# Mutating a minibinder against a Bradyrhizobium sugar-binding domain-containing protein

The target was a sugar-binding domain-containing protein from Bradyrhizobium sp.

Target sequence: LPFLMSSEKERDQMLRLQPIAHVRALAAKADVRLVGIGQMDQHAQILVDGFVTREELHDMMRRGAAGELTGWVFDTAGKIIDGGTNRRLTSVPPRIPAAALTVGAAVGKGKIPAIKAALKGRLINGLITDEATAAAILRG

Starting binder: SDISLEIQRDPEDDTLVINIRMKDFTKEEVRKIVRNIVEDILDLDEDEKVKIRIKNDKEEVEIDLVIKDGDISIEIDYKKLN

Backbone model:
């Protein structure tokens, strides 16, 4: 995940680089966004792919993590969690409420808490998912 | 199963449109689905305009839901399709 830096200091240094600043400006101006929603449990893709350590994941879980979107970790109300791995991100933070069409894509029962939180927190205003996940969300 | 869910924000009037296709549904199932959406998906502290459509080949239910200043108003319209 190229937008998750190894430290807050490195994130701050990277954000001052002109090419990264240009990419952030373009992403912030996008009219339509399609974003993946990730679970924040032992099966989290960011842990599997090595972008965070197990201790960092557990720290975010202790902080109330329900899910992540573009690396940004949020709680069950969809509120971006203060601190932790979020201090190392260079990606464009989610707008709250999302100002452009921002469609979340997610499949699987493990993602349901993250999907519900993202919708509740207005981090997304559209959703793509499969029939099984849809049924679980709707029937509760 | 034979259920689908599509959620999209309407860019013209900022309405959150929730389209649900279900092979069979009862009025009680409609009420449960609306309750789950309100409780699990919507932030009741924020003003919101929501349109929920639940349909199959025979009928459609259209629910207009408005959250304003913490109050929820709901209008349900049952329609037969030919």

All structures and outcomes described here were computed, and none was confirmed by experiment.

## Round 1

Binder isoleucine 41, a helix residue that touched target Leu119 and shared a backbone hydrogen bond with Lys120, was mutated to leucine. Our model suggested that this had little effect on recognition of the target, so the starting design remained the incumbent, the best so far. Leu41 met target Lys116, Leu119 and Ile137 but lacked the hydrogen bond, perhaps an even trade.

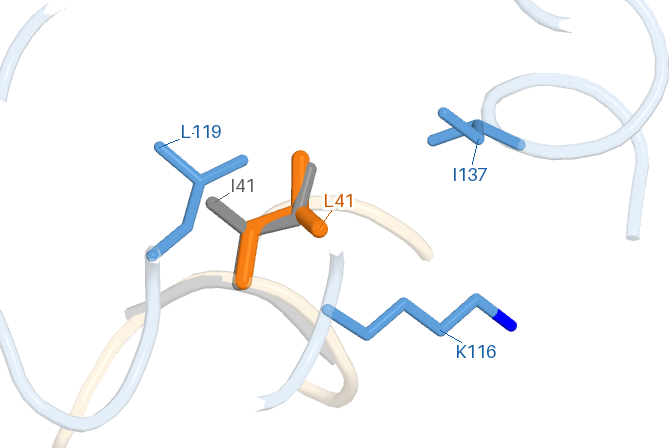
Isoleucine 41 (old, gray) to leucine (new, orange), with target Lys116, Leu119 and Ile137 in blue. The close-ups each come from a single predicted structure, whose polar contacts are dashed; some don't hold up in repeat predictions, and the text doesn't count them.

## Round 2

The binder's asparagine 36 went to phenylalanine, glutamate 46 to tyrosine and aspartate 47 to glutamine. Asn36 had hydrogen-bonded to the backbone of target Leu138, while in a loop Glu46 formed a salt bridge with target Arg122 and Asp47 grazed it. The variant was predicted to lose much of its affinity and was dropped. It had no reliable placement on the target, and no single mutation could be blamed.

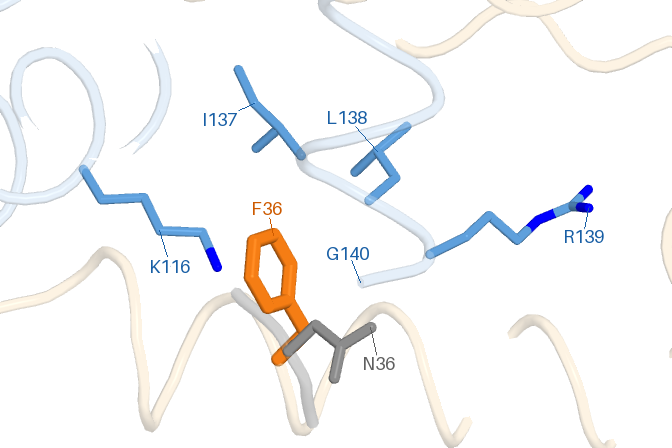
Asparagine 36 to phenylalanine, near target Ile137, Leu138 and Arg139.

## Round 3

Binder asparagine 36, which reached from the helix to the backbone of target Leu138, was changed to leucine alone. Swapping it in was predicted to leave a far weaker binder, and the incumbent stayed. No dependable complex emerged. Neither leucine nor phenylalanine can form a side-chain hydrogen bond, which may explain both setbacks.

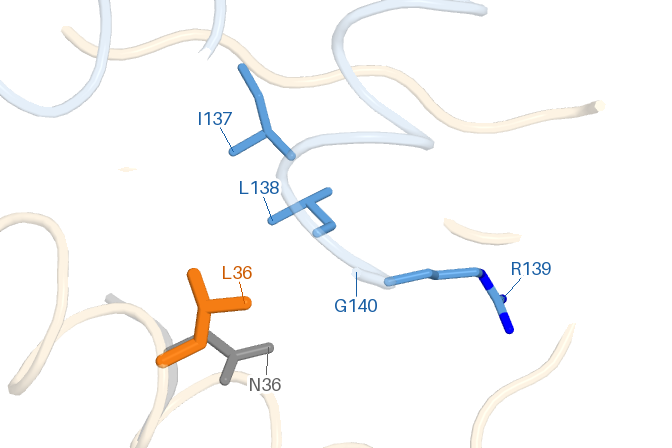
Asparagine 36 to leucine, near target Leu138 and Arg139.

## Round 4

Leucine 5, resting on target Ala134 and Leu138 from the binder's first strand, was mutated to phenylalanine. With Phe5 in place, predicted binding fell sharply, and the mutation was discarded. The binder's position became uncertain, possibly because the rigid ring was too bulky to lie against this target helix.

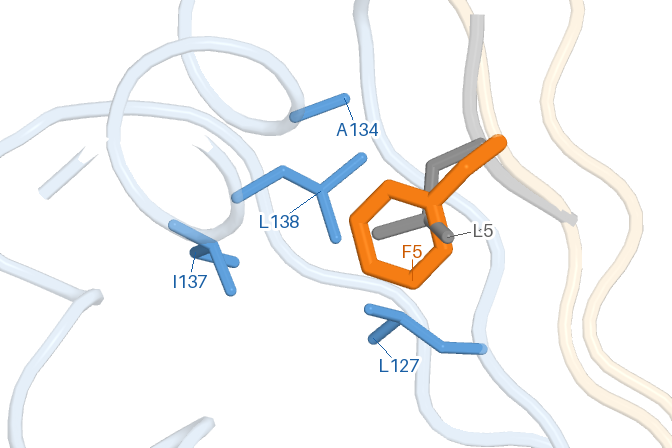
Leucine 5 to phenylalanine, with target Leu127, Ala134 and Leu138.

## Round 5

Binder glutamate 46, the salt-bridge partner of target Arg122, went to tyrosine alone. If the binder took on Tyr46, the model indicated, its engagement would likely be enhanced, and this became the incumbent. Tyrosine lay against Arg122, and an aromatic ring may suit arginine's flat, charged group better than an exposed salt bridge does. Round 2's loss therefore probably involved its other mutations.

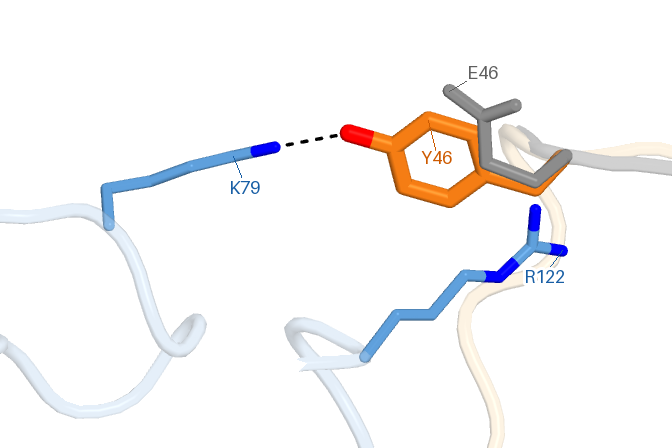
Glutamate 46 to tyrosine, with target Lys79 and Arg122.

## Round 6

Isoleucine 33 in the binder's helix, which only brushed target Leu138, was mutated to threonine. In its presence, modelled binding appeared diminished, so isoleucine stayed. Thr33 made the same faint contact, leaving the loss unexplained, though a smaller, polar residue might loosen the binder's own packing.

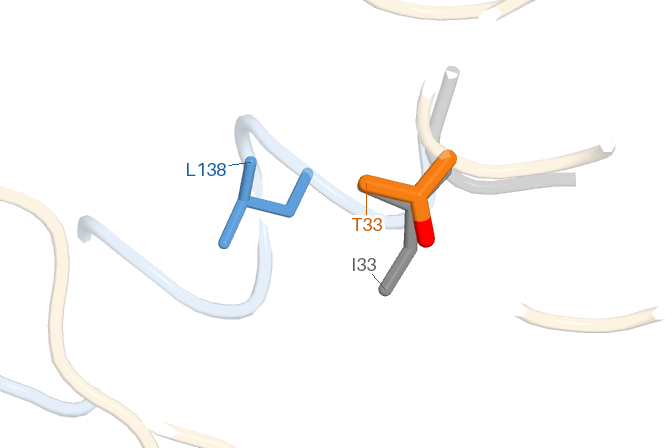
Isoleucine 33 to threonine, beside target Leu138.

## Round 7

Binder leucine 5 went to asparagine, isoleucine 7 to valine and tyrosine 46 back to glutamate. On the target, Leu5 had covered Ala134, Ile137 and Leu138, Ile7 had met Leu119, Gly126 and Leu127, and Tyr46 had touched Arg122. Our model suggested that the set severely hindered recognition, and it was rejected. No convincing arrangement was found, plausibly because the strand lost hydrophobic bulk just as round 5's gain was undone.

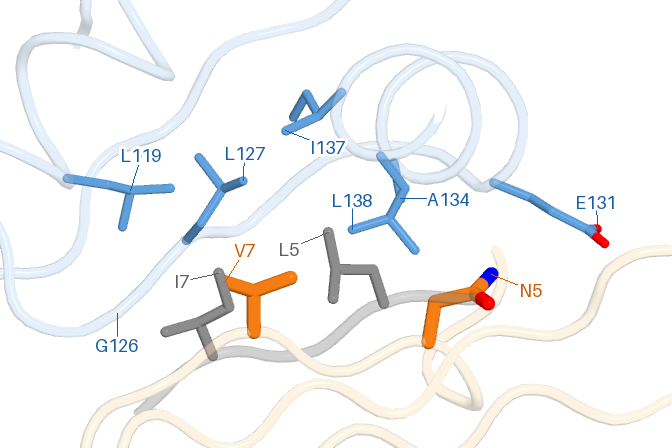
Isoleucine 7 to valine and leucine 5 to asparagine, with target Leu119, Leu127 and Leu138.

## Round 8

Binder isoleucine 41, still against target Leu119, was mutated to alanine. The variant was expected to lose substantial affinity and was not kept. Ala41 touched target Ile137 instead, and the binder shifted: its Ile3 and Leu5 left target Leu138, and its Glu39 lost a hydrogen bond to target Lys120. New contacts, including a salt bridge from binder Asp14 to target Arg122, did not compensate. A methyl group was probably too small to seat the helix.

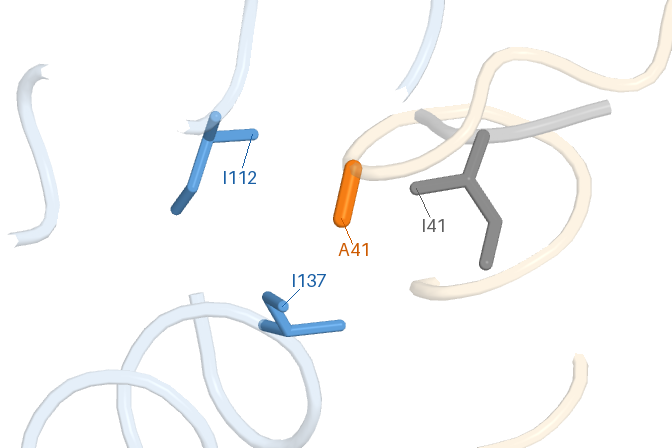
Isoleucine 41 to alanine, with the old binder laid onto the new pose, near target Ile112 and Ile137.

## Round 9

Binder isoleucine 20, on the second strand, went to leucine, isoleucine 41 to valine and tyrosine 46 to glutamate. They had contacted target Leu138, Leu119 and Arg122, respectively. Swapping in all three left a much weaker binder by prediction, so the incumbent held. The complex could not be modelled with confidence. Valine may have been too short, like alanine, but its effect was not isolated.

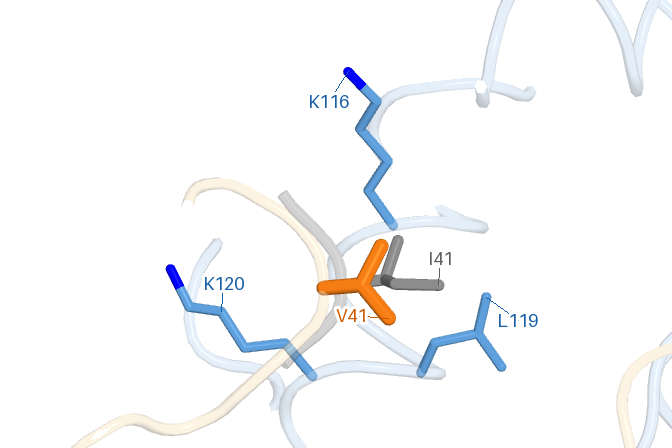
Isoleucine 41 to valine, with target Lys116, Leu119 and Lys120.

## Round 10

Binder serine 4 went to glutamine, arginine 9 to asparagine and aspartate 47 to asparagine. Ser4 had skimmed target Ala134, Arg9 had lain against target Asn125 with their backbones hydrogen-bonded, and Asp47 had no regular partner. With these in place, computed binding fell steeply, and none was retained. The binder found no trustworthy position, perhaps because asparagine, a poor strand former, disturbed the pairing at position 9.

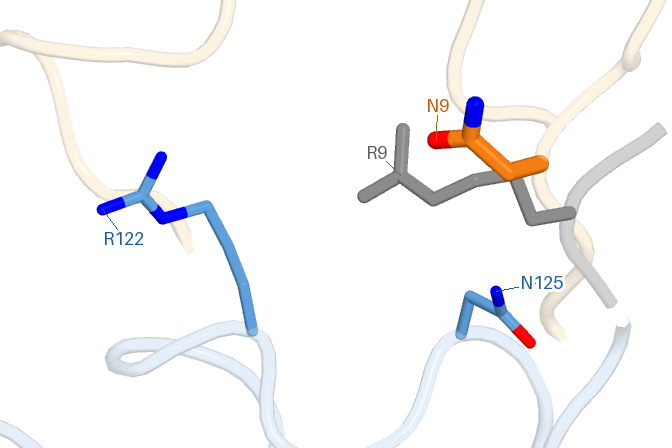
Arginine 9 to asparagine, with target Arg122 and Asn125.

## Round 11

Binder proline 11 went to leucine, glutamate 39 to asparagine and isoleucine 41 to leucine. Pro11, in a loop, had made no lasting contact, Glu39's backbone had bonded to target Lys120, and Ile41 had touched target Leu119. Once the binder took on all three, its predicted engagement was enhanced, making it the incumbent.

Leu11 reached target Ala100, and Asn39 kept the backbone bond. Leu41 spread across target Lys116, Leu119 and Ile137, with a backbone hydrogen bond to Lys120. Broader nonpolar contact may have helped, although Leu41 alone had been neutral in round 1.

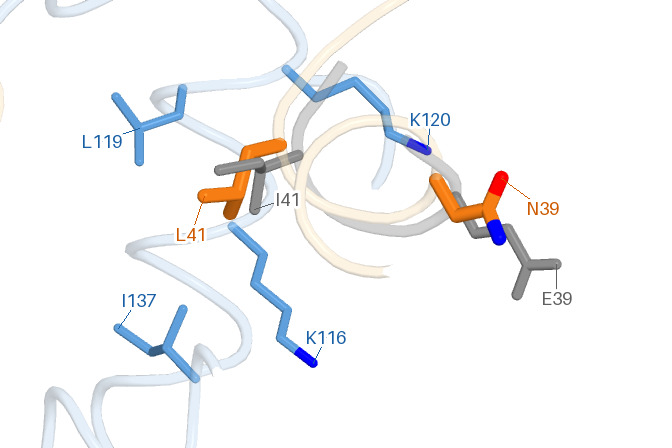
Isoleucine 41 to leucine and glutamate 39 to asparagine, with target Lys116, Leu119, Lys120 and Ile137.

## Round 12

Binder arginine 9 went to serine, aspartate 40 to tryptophan and leucine 41 to tyrosine. Arg9 had paired with target Asn125, Asp40 had formed a salt bridge with target Lys116, and Leu41 had sat among target Lys116, Leu119 and Ile137. In their presence, modelled binding appeared greatly diminished, and the mutations were abandoned. There was no credible complex to inspect, but the lost charge pair and crowding by two aromatic rings were plausible causes.

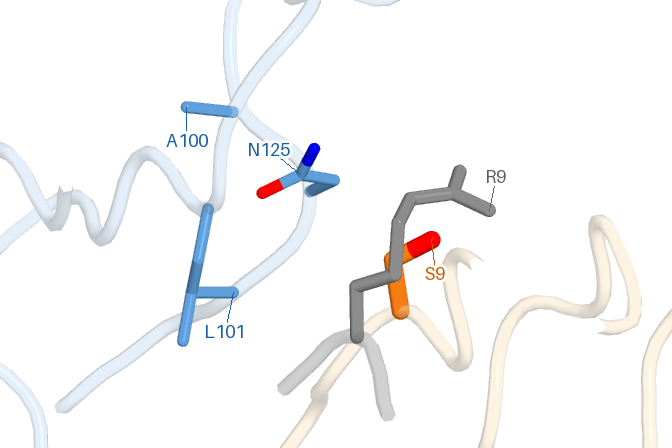
Arginine 9 to serine, with target Ala100, Leu101 and Asn125.

## Round 13

On the binder's strands, serine 4 went to isoleucine, glutamine 8 to tyrosine and methionine 22 to glutamate. Gln8 had hydrogen-bonded to target His22 and touched Leu101, while Ser4 and Met22 grazed target Ala134 and Arg139, respectively. Our model suggested that the combination strongly hindered recognition, so it was set aside.

Glu22 gained a salt bridge with target Arg139, but Ile4 only brushed target Glu131, and Tyr8 only skimmed target Asn125 and Gly126. Losing Gln8's contacts may have outweighed the new charge pair.

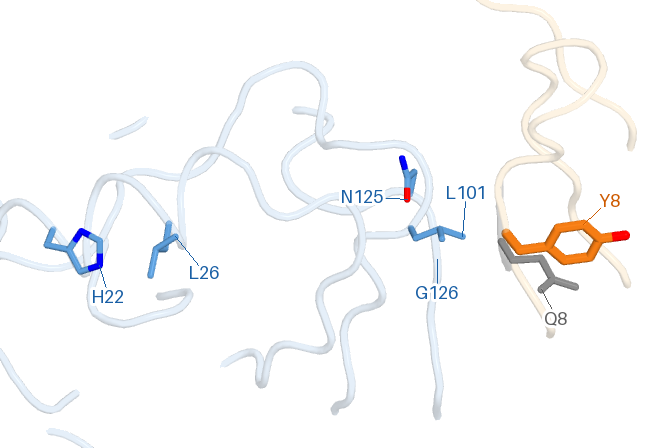
Glutamine 8 to tyrosine, with target His22, Leu101, Asn125 and Gly126.

## Round 14

Binder isoleucine 7 went to alanine, glutamine 8 to tyrosine and methionine 22 to glutamate. On the target, Ile7 had covered Leu119, Gly126 and Leu127 and bonded to Leu127's backbone, Gln8 had met His22 and Leu101, and Met22 had grazed Arg139. This variant was predicted to lose a great deal of affinity and was dropped. Unlike round 13's, it could not be placed reliably, hinting that Ile7's bulk helped anchor the strand.

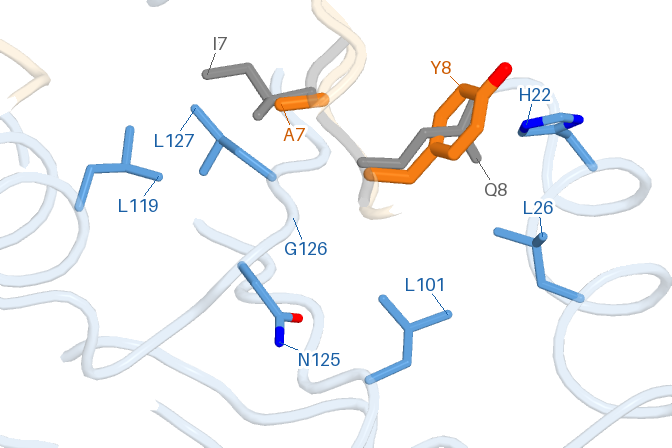
Isoleucine 7 to alanine and glutamine 8 to tyrosine, with target His22, Leu101, Leu119 and Leu127.

## Round 15

Binder serine 4 went to alanine, lysine 32 in the helix to methionine and leucine 42 in a loop to valine. They had lightly touched target Ala134, Arg139 and Lys120, respectively. Swapping these in was expected to leave a weaker binder, so the incumbent stood.

Ala4 had no stable contact, Met32 leaned on target Arg139, and Val42 still grazed target Lys120. Binder Leu41 lost its backbone bond to that lysine, perhaps because the neighboring valine shifted the chain.

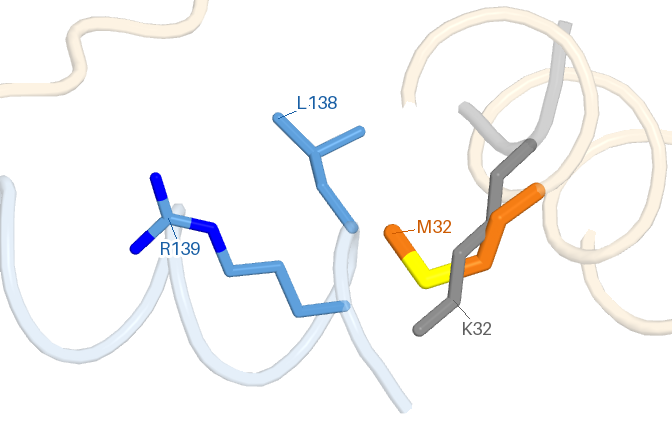
Lysine 32 to methionine, with target Leu138 and Arg139.

## Round 16

Binder serine 4, at the fringe of target Ala134, went to alanine alone. With Ala4 in place, predicted binding stayed about level, and the incumbent kept serine. Ala4 made no persistent contact, and binder Leu11 left target Ala100, suggesting that neither contact mattered much. Round 15's decline thus probably involved Met32, Val42 or both.

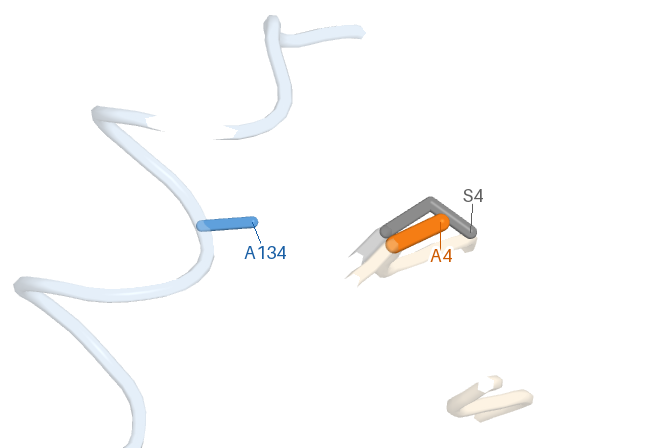
Serine 4 to alanine, beside target Ala134.

## Round 17

Binder glutamine 8 went to leucine, asparagine 19 to aspartate and aspartate 43 to asparagine. Gln8 had engaged target His22 and Leu101, Asn19 on the second strand had no consistent partner, and Asp43 in a loop had rested on target Lys120. When the binder took on these mutations, its computed engagement was enhanced, and it became the incumbent.

Leu8 lay against target His22 and Leu101 without the hydrogen bond. Asp19 stayed off the interface, Asn43 still met target Lys120, and Leu11 lost target Ala100. Leucine plausibly suited the largely nonpolar patch facing position 8, though no variant tested it alone.

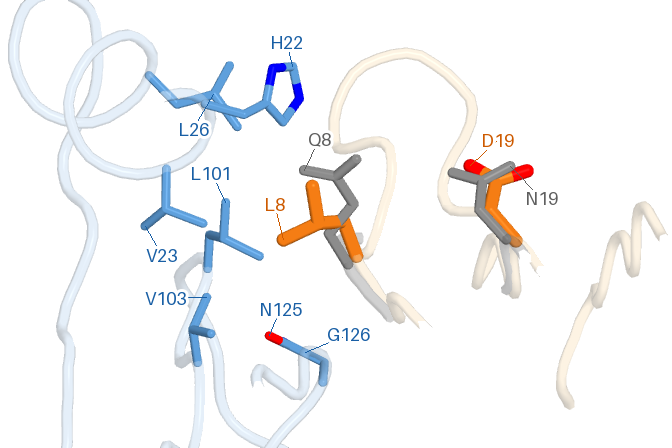
Glutamine 8 to leucine and asparagine 19 to aspartate, with target His22, Val23, Leu26 and Leu101.

## The resulting design

The best design overall came from round 17 and also carried the mutations of rounds 5 and 11. It was predicted to bind far better than the start, with a confidently modelled interface.

Final binder: SDISLEILRDLEDDTLVIDIRMKDFTKEEVRKIVRNIVNDLLNLDYDEKVKIRIKNDKEEVEIDLVIKDGDISIEIDYKKLN

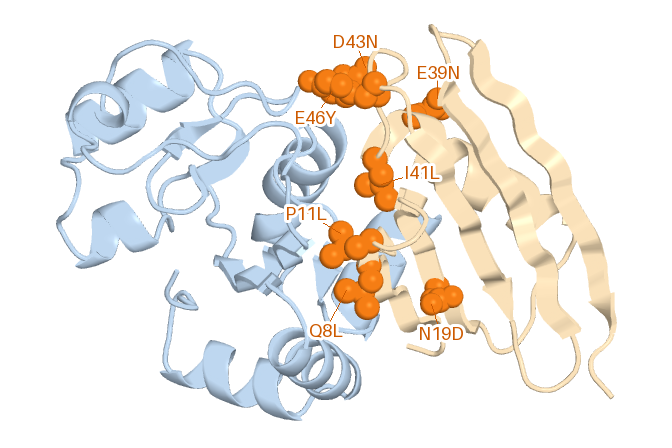
The final complex, with the target pale blue, the binder pale orange and side chains that differ from the start as orange spheres.

## What this target wanted from a binder

The predictions favored a binder strand paired with the backbone of target Asn125 and Leu127 through Arg9 and Ile7. Aliphatic side chains at binder positions 3, 5, 7, 20 and 37 covered the surface around target Leu119, Leu127, Ala134 and Leu138, and the best design added Leu8 against target His22 and Leu101.

Along the binder's helix, they favored Asn36 for its hydrogen bond to target Leu138, and leucine or isoleucine at 41 against target Leu119. Binder Asp40 and Glu48 formed salt bridges with target Lys116 and Arg122, respectively, while at binder position 46 tyrosine was preferred to another acid beside that arginine.

The single mutations to avoid in the binder were phenylalanine at 5, threonine at 33, leucine at 36 and alanine at 41. Smaller residues at 7 or 9 and aromatic ones at 8, 40 or 41 were also disfavored, though only ever tried in combinations. New contacts with target Arg139 came with no predicted gain.